Fitting a minibinder to a bacterial phosphatase domain

A surface that mixes oily side chains with exposed polar groups asks two things of a binder. The oily parts need covering, while any polar group that gets buried needs a partner to replace the water it loses. The site here, on a tyrosine specific protein phosphatases domain-containing protein from Bacillota, posed that problem across a helix and its neighboring loops.

None of these binders was made or tested, and all structures and binding effects are predictions.

Target sequence: MKRVLVKSIHGAFDYVMKHYYPYGIAAEAAEQGALTDTYAVISIQDSHTGGFGVTFAENQFCKGVLTLYFDDIVTEVDGAVLFDDDMAESIINFIELHKTKVDTLLVHCYAGQSRSRAVGAFAVEMLGGDNRKYFEEGAPNQYIYDVLESAWVRRQLGKIEF

Starting minibinder, 64 residues: NEMEEWEDEMVNEMGSEMSDLEKQIFKQFFLENYKLSKKGSIRVSEEEFKENMKELLRSYIESL

Co-folded model of the target and the binder:
Amino acid sequence: MKRVLVKSIHGAFDYVMKHYYPYGIAAEAAEQGALTDTYAVISIQDSHTGGFGVTFAENQFCKGVLTLYFDDIVTEVDGAVLFDDDMAESIINFIELHKTKVDTLLVHCYAGQSRSRAVGAFAVEMLGGDNRKYFEEGAPNQYIYDVLESAWVRRQLGKIEF
Amino acid sequence: NEMEEWEDEMVNEMGSEMSDLEKQIFKQFFLENYKLSKKGSIRVSEEEFKENMKELLRSYIESL
């Protein structure tokens, strides 16, 4: 896995548009600026509204899609969904599964500034990268990041106890 | 089918600045999402689905 991208729903759609082309014309698409990397998607949907009404599907470039419904909150809120340990484990499992299979991890939410930025920052650290820039700009959801970090630490401790 | 015709008409009206390749890519994305919507994997009505797809397309065209 060579890169982690954090996007709004519109940025994620733009990225996909640059990859969705028919077999047999990839050379022509590349001349038009089409992207040819393989990718996996973490799609973070608003739960309180029922999502964005759009998601992603696997194809010859998109090797996996994880769609999660949780809201940009840090404590329990009636009618909304707080990020939890099960979702964190799903994200870690998804990254582990695809880290050797795809060039790009695409993470998006609606605005691309809070939920997806927290997940993206975690993914970079989990992959051994430097995630400091994610905290210098934007507003990553610290609660989501902390839950992911805790789940990751527990998994590392479990490997020691075998 | 009726949804495919709707998509074709929408793209012809909105997508005059899109290449034939871009129109084919959008159609593939649209039909895959419609299939997921019919399975219940997308939690919005067909009318909301159509409006969301139009909004995404409009945003893409504005970025060209």
């Amino acid at each position: 896995m060579k890169r982690v991208l954090v996007k709004s729903i519109h940025g994620a759609f733009d990225y996909v548009m640059k990859h969705y082309y028919p077999y047999g014309i990839a050379a022509e698409a590349a001349e038009q600026g089409a992207l040819t990397d393989t990718y996996a998607v973490i799609s973070i949907q608003d739960s309180h509204t029922g999502g964005f009404g759009v998601t992603f599907a696997e194809n010859q470039f998109c090797k996996g899609v994880l769609t999660l419904y949780f809201d940009d909150i840090v404590t329990e809120v009636d009618g909304a969904v707080l990020f939890d340990d099960d979702m964190a484990e799903s994200i870690i499992n998804f990254i582990e599964l695809h880290k050797t299979k795809v060039d790009t991890l695409l993470v998006h939410c609606y605005a691309g500034q809070s939920r997806s930025r927290a997940v993206g920052a975690f993914a970079v650290e989990m992959l051994g990268g430097d995630n400091r820039k994610y905290f210098e700009e934007g507003a990553p959801n610290q609660y989501i990041y902390d839950v992911l970090e805790s789940a990751w630490v527990r998994r590392q401790l479990g490997k020691i106890e075998f | 089918n009726e949804m495919e015709e709707w998509e074709d008409e929408m793209v012809n009206e909105m997508g005059s600045e899109m290449s034939d390749l871009e129109k084919q890519i959008f159609k593939q994305f649209f039909l895959e999402n419609y299939k997921l919507s019919k399975k219940g994997s997308i939690r919005v009505s067909e009318e909301e689905f159509k409006e969301n797809m139009k909004e995404l397309l409009r945003s893409y065209i504005e970025s060209l």

The binder met the target through its second and third helices and the loop between them. Each trial applied one or two substitutions to the best design so far.

The first trial combined Arg43→Gln in the binder's loop with Glu55→Thr in its third helix. The arginine had rested against target Tyr69, and the glutamate had hydrogen-bonded to target His10. Computed binding was weaker than for the start. The variant could not be placed reliably on the target, so its contacts were unknown, and either substitution might have been responsible.

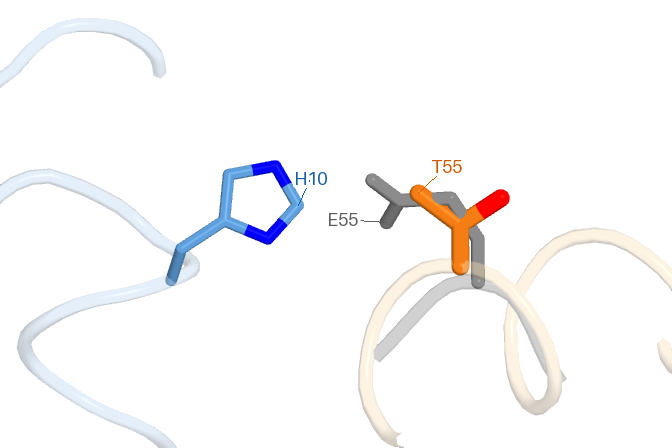
Glu55→Thr beside target His10, with the old side chain gray, the new one orange and target residues blue. These views use one predicted model apiece and draw its polar contacts as dashes; the text follows the consensus of the predictions, so the two can differ.

Next came Phe26→Asp in the second helix, where the ring had lain against target Phe13 and Met17. This variant's affinity was estimated to be far lower than that of the start. No dependable bound structure emerged. A likely reason is that a carboxylate is costly to pull out of water, and two nonpolar neighbors offer it nothing in return.

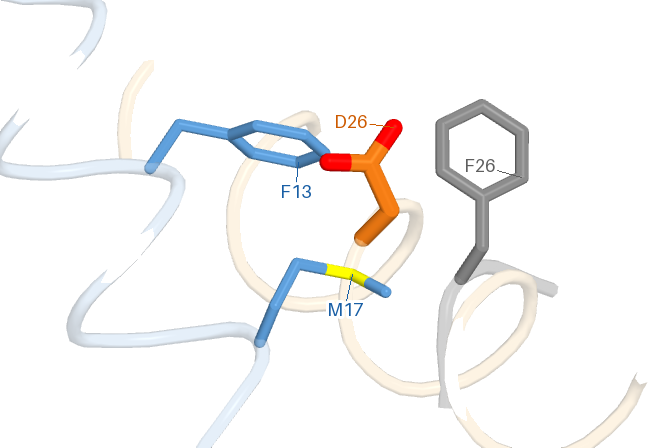
Phe26→Asp with target Phe13 and Met17, the variant laid onto the earlier design's pose.

The third trial paired Arg43→Tyr, at the loop's contact with target Tyr69, with Leu57→Ile, at a third-helix position that only grazed target Phe13. Against the start, predicted affinity was far lower. The binder's placement was uncertain, so contacts could not explain the loss or divide it between the substitutions.

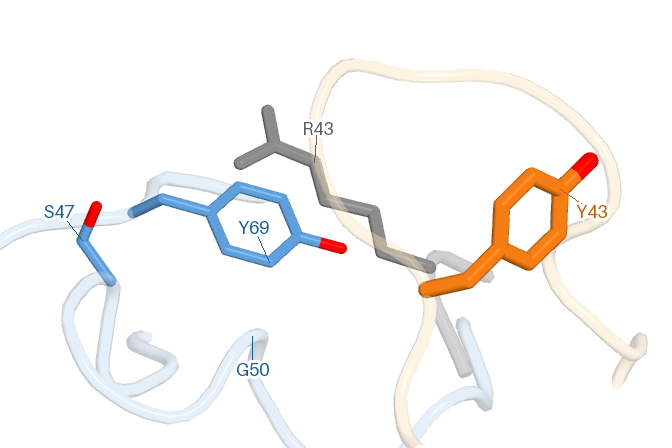
Arg43→Tyr with target Ser47, Gly50 and Tyr69.

Ser19→Ala and Leu56→Thr followed. The serine, in a binder loop, had brushed target Gln32, while the leucine, in the third helix, had nestled among target His10, Phe13 and Val54. The modelled effect on binding was strongly unfavorable, and no trustworthy pose was found. Threonine is shorter and more polar than leucine and might fill that space poorly, though its effect was not isolated.

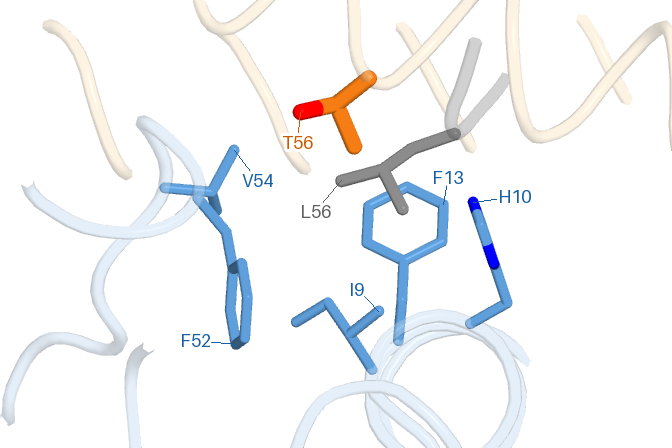
Leu56→Thr among target Ile9, His10, Phe13, Phe52 and Val54.

Still on the starting design, Ile25→Gly removed a second-helix side chain that had leaned on target Met17, Tyr20 and Tyr21. Following this substitution, the target was expected to be bound better, and the variant became the best design so far. Glycine hardly reached target Met17 and Tyr20, but binder Gln28 now touched that tyrosine and binder Glu32 hydrogen-bonded to it. Removing bulk may have let these neighbors settle against the target, outweighing glycine's usual cost in a helix.

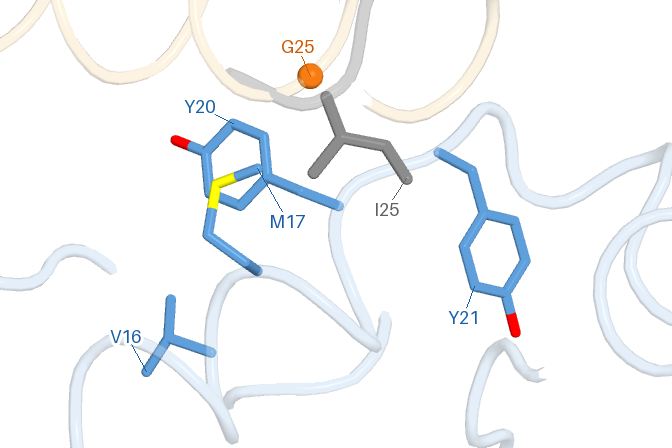
Ile25→Gly with target Val16, Met17, Tyr20 and Tyr21.

The sixth trial added Phe26→Val in the second helix and Phe49→Leu in the third. The first ring had covered target Phe13 and Met17, and the second had skimmed target Gly53. Tighter binding was computed, and both were carried forward. Val26 made only light contact with the old partners, while Leu49 sat against target Gly53 and Val54. Binder Gln28 moved from target Tyr20 to Tyr23, and binder Phe29 and Phe30 gained target Tyr21 and Phe13 respectively, although binder Leu21 lost contacts. The smaller nonpolar pair perhaps allowed a better overall fit, but neither can be credited alone.

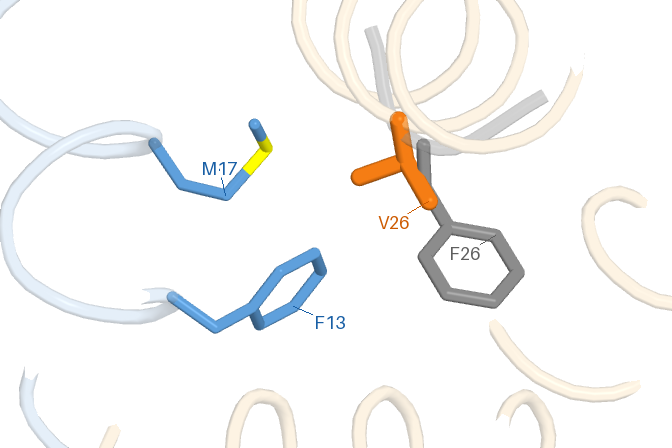
Phe26→Val with target Phe13 and Met17.

Leu56→Tyr then changed a binder residue surrounded by target Ile9, His10, Phe13, Phe52 and Val54. Affinity was estimated to be far below that of the best design so far. Tyrosine kept most of those neighbors and hydrogen-bonded to the backbone of target Phe52, but it no longer packed against that residue, and binder Glu32 and Val44 each lost a contact. The ring was probably too large to fit without disturbing its surroundings.

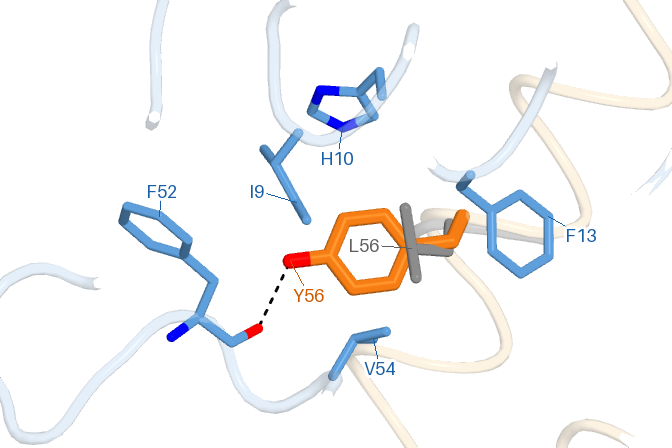
Leu56→Tyr among target Ile9, His10, Phe13, Phe52 and Val54.

The eighth trial made Arg43→Ile alone, where the loop arginine lay along target Gly50 and Tyr69. Relative to the best design so far, predicted affinity was much lower. Isoleucine found no lasting contact, the binder shifted, and its Glu32 and Asn33 lost interactions too. Arginine's long, flexible side chain may help hold the binder in position, which would also fit the earlier glutamine and tyrosine variants.

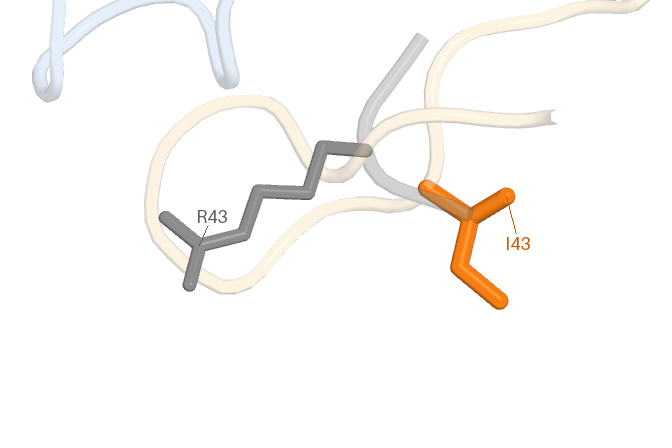
Arg43→Ile, with the old binder laid onto the new pose and no target residue near enough to draw.

Asn52→Met replaced a third-helix amide that touched target Phe52 and hydrogen-bonded to its backbone. The predicted effect was very unfavorable for binding. Methionine made no stable contact with the target, the binder's loop let go of target Gly50, and binder Phe30 left target Phe13. The amide's hydrogen bond, which methionine cannot reproduce, likely helped locate this helix.

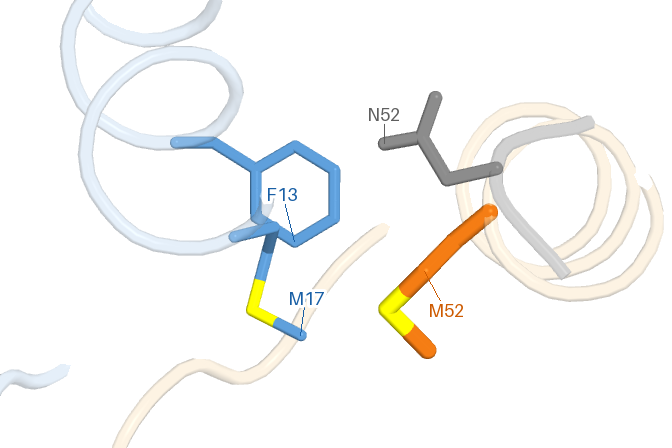
Asn52→Met with target Phe13 and Met17, the old binder laid onto the new pose.

The tenth trial brought Glu7→Ile in the first helix and Leu64→Gln at the binder's C-terminus. Neither old residue had a persistent target contact. With these substitutions, the target was expected to be bound better, and both joined the best design so far. Gln64 hydrogen-bonded to target Asp14, while Ile7 made no regular contact. Binder Glu32, Val44 and Ser59 gained contacts with target Tyr23, Gly53 and His10 respectively, as contacts from binder Leu21 to target Ile25 and binder Val44 to target Gly50 lapsed. The new bond is a plausible contributor, but Ile7 could also have acted through the binder's own fold.

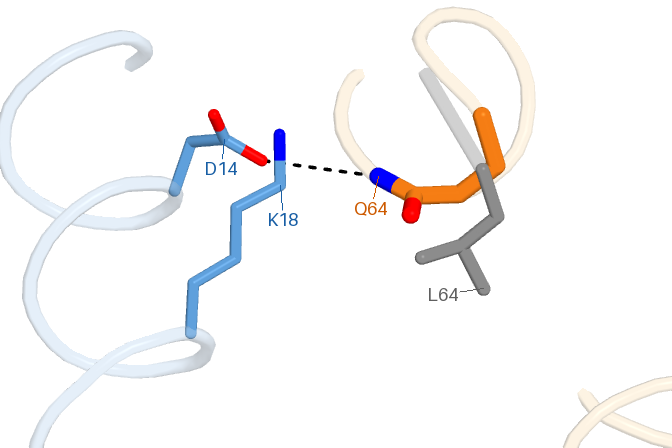
Leu64→Gln with target Asp14 and Lys18.

On this background, Leu56→Tyr was combined with Ser63→Asn, both in the third helix. The leucine still sat among target Ile9, His10, Phe13, Phe52 and Val54, and the serine just reached target Asp14. The computed result was weaker binding. Asn63 remained a marginal contact. Binder Ser59 gained a hydrogen bond to target His10, but binder Tyr56 and Asn52 both parted from target Phe52. Crowding by tyrosine again seems likely, though the asparagine's share is unknown.

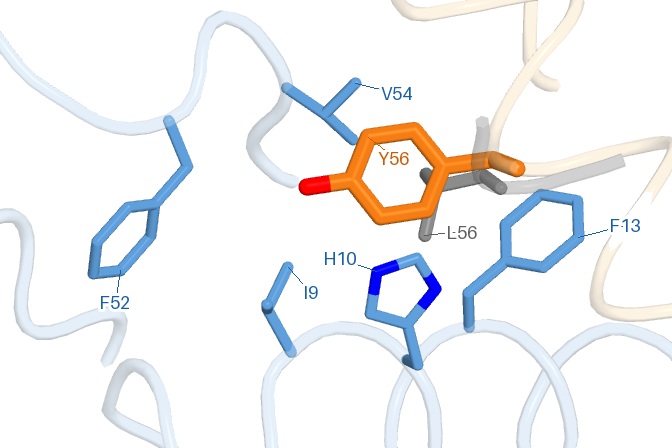
Leu56→Tyr in the paired variant, with target Ile9, His10, Phe13, Phe52 and Val54.

Glu32→Leu altered a second-helix residue that hydrogen-bonded to target Tyr21, Tyr23 and Asn59 and also touched target Ala57. The variant's estimated affinity was lower than that of the best design so far. Leucine made only glancing contact with target Tyr21 and Ala57. This polar cluster appears to need a hydrogen-bond acceptor, and new packing elsewhere did not make up for losing it.

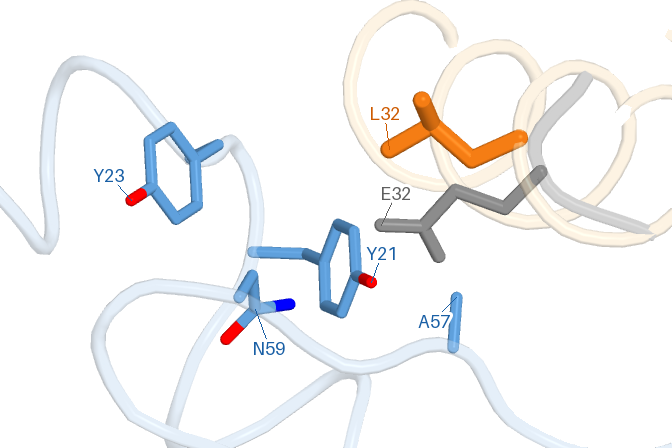
Glu32→Leu with target Tyr21, Tyr23, Ala57 and Asn59.

One helical turn away, Gln28→Phe replaced a residue that ran along target Tyr21, Pro22 and Tyr23 and hydrogen-bonded to the backbone of the last. Predicted affinity was lower than for the best design so far. Phenylalanine touched only target Tyr21, and binder Glu32 also lost its hold on target Tyr23. The slender amide probably suited this target loop better than a rigid ring.

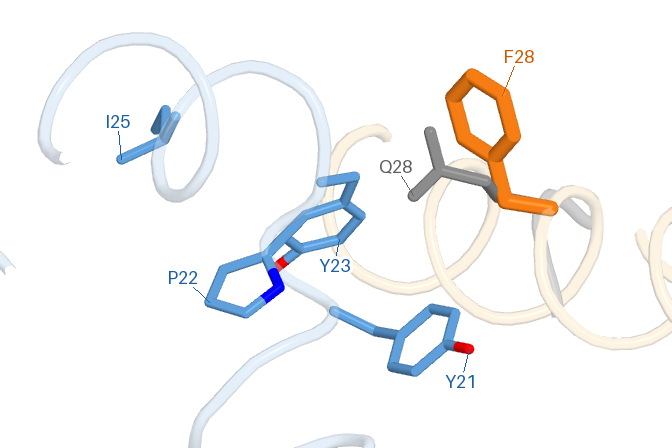
Gln28→Phe with target Tyr21, Pro22, Tyr23 and Ile25.

Phe29→Trp and Leu56→Phe enlarged two binder residues together. The second-helix phenylalanine had spanned target Phe13, Val16, Met17, Tyr21, Val54 and Phe56, sharing Phe13 and Val54 with the leucine. Their modelled effect was strongly unfavorable. Tryptophan lost target Val16, the new phenylalanine lost target Phe52, and contacts fell away elsewhere. The pair may have overfilled the hydrophobic center, although their separate costs are unknown.

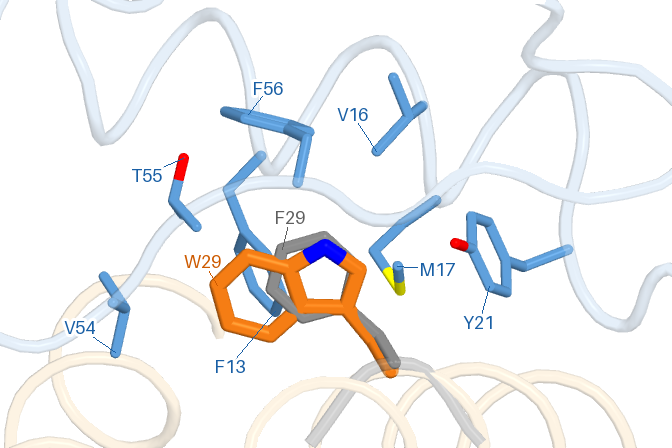
Phe29→Trp with target Phe13, Val16, Met17, Tyr21, Val54, Thr55 and Phe56.

Asn33→His changed a second-helix residue that rested on target Val54 and hydrogen-bonded to the backbone of target Thr55. After this substitution, the target was expected to be bound less well than by the best design so far. Histidine kept both interactions and added packing against Thr55, so the contacts do not explain the decline.

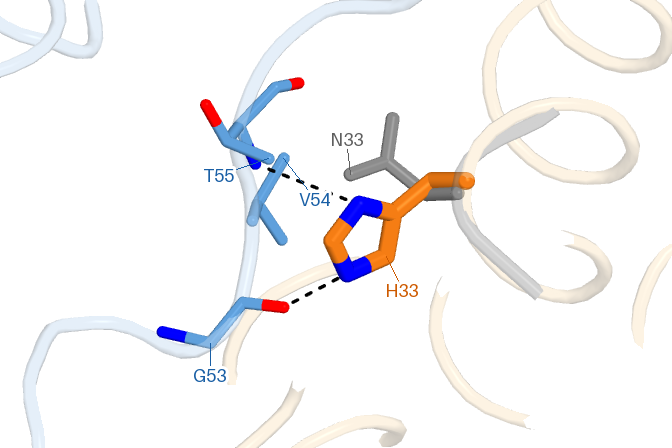
Asn33→His with target Gly53, Val54 and Thr55.

Glu32→Phe put a ring in place of the carboxylate bonded to target Tyr21, Tyr23 and Asn59. Much weaker binding was computed. Phenylalanine lay instead against target Thr55, Phe56 and Ala57, while binder Gln28, Phe29 and Leu36 each lost a contact. As with leucine, nonpolar surface seems a poor exchange for those hydrogen bonds, and the larger ring may also have displaced its neighbors.

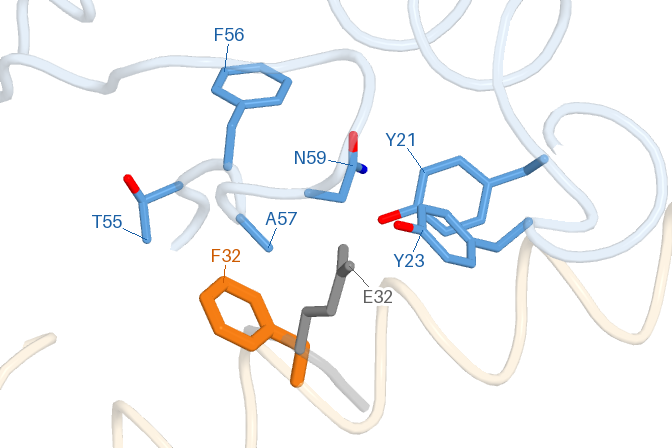
Glu32→Phe with target Tyr21, Tyr23, Thr55, Phe56, Ala57 and Asn59.

The best design overall came from the tenth trial. It carried Glu7→Ile, Ile25→Gly, Phe26→Val, Phe49→Leu and Leu64→Gln, had a confidently modelled interface, and ranked far above the start in predicted binding.

Final sequence: NEMEEWIDEMVNEMGSEMSDLEKQGVKQFFLENYKLSKKGSIRVSEEELKENMKELLRSYIESQ

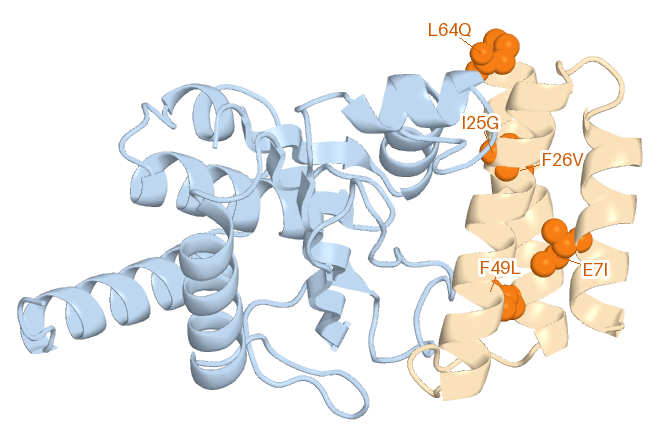
The whole final complex, with the target pale blue, the binder pale orange and side chains that differ from the start as orange spheres.

For this target, the predictions favor a closely fitted hydrophobic center, with binder Phe29 and Leu56 over target Phe13 and Val54, supported by binder Phe30 and Tyr60. Nearby they favor less bulk: glycine at binder position 25, and valine at 26 together with leucine at 49. Around that center they favor particular polar side chains on the binder. Glu32 serves target Tyr21, Tyr23 and Asn59, the amides of Gln28, Asn33 and Asn52 meet exposed target backbone, and Arg43 reaches target Tyr69. Gln64 may add to this through target Asp14. The changes to avoid in the binder are a negative charge at 26, an aromatic ring at 56, histidine at 33, and nonpolar replacements at 28, 32, 43 or 52.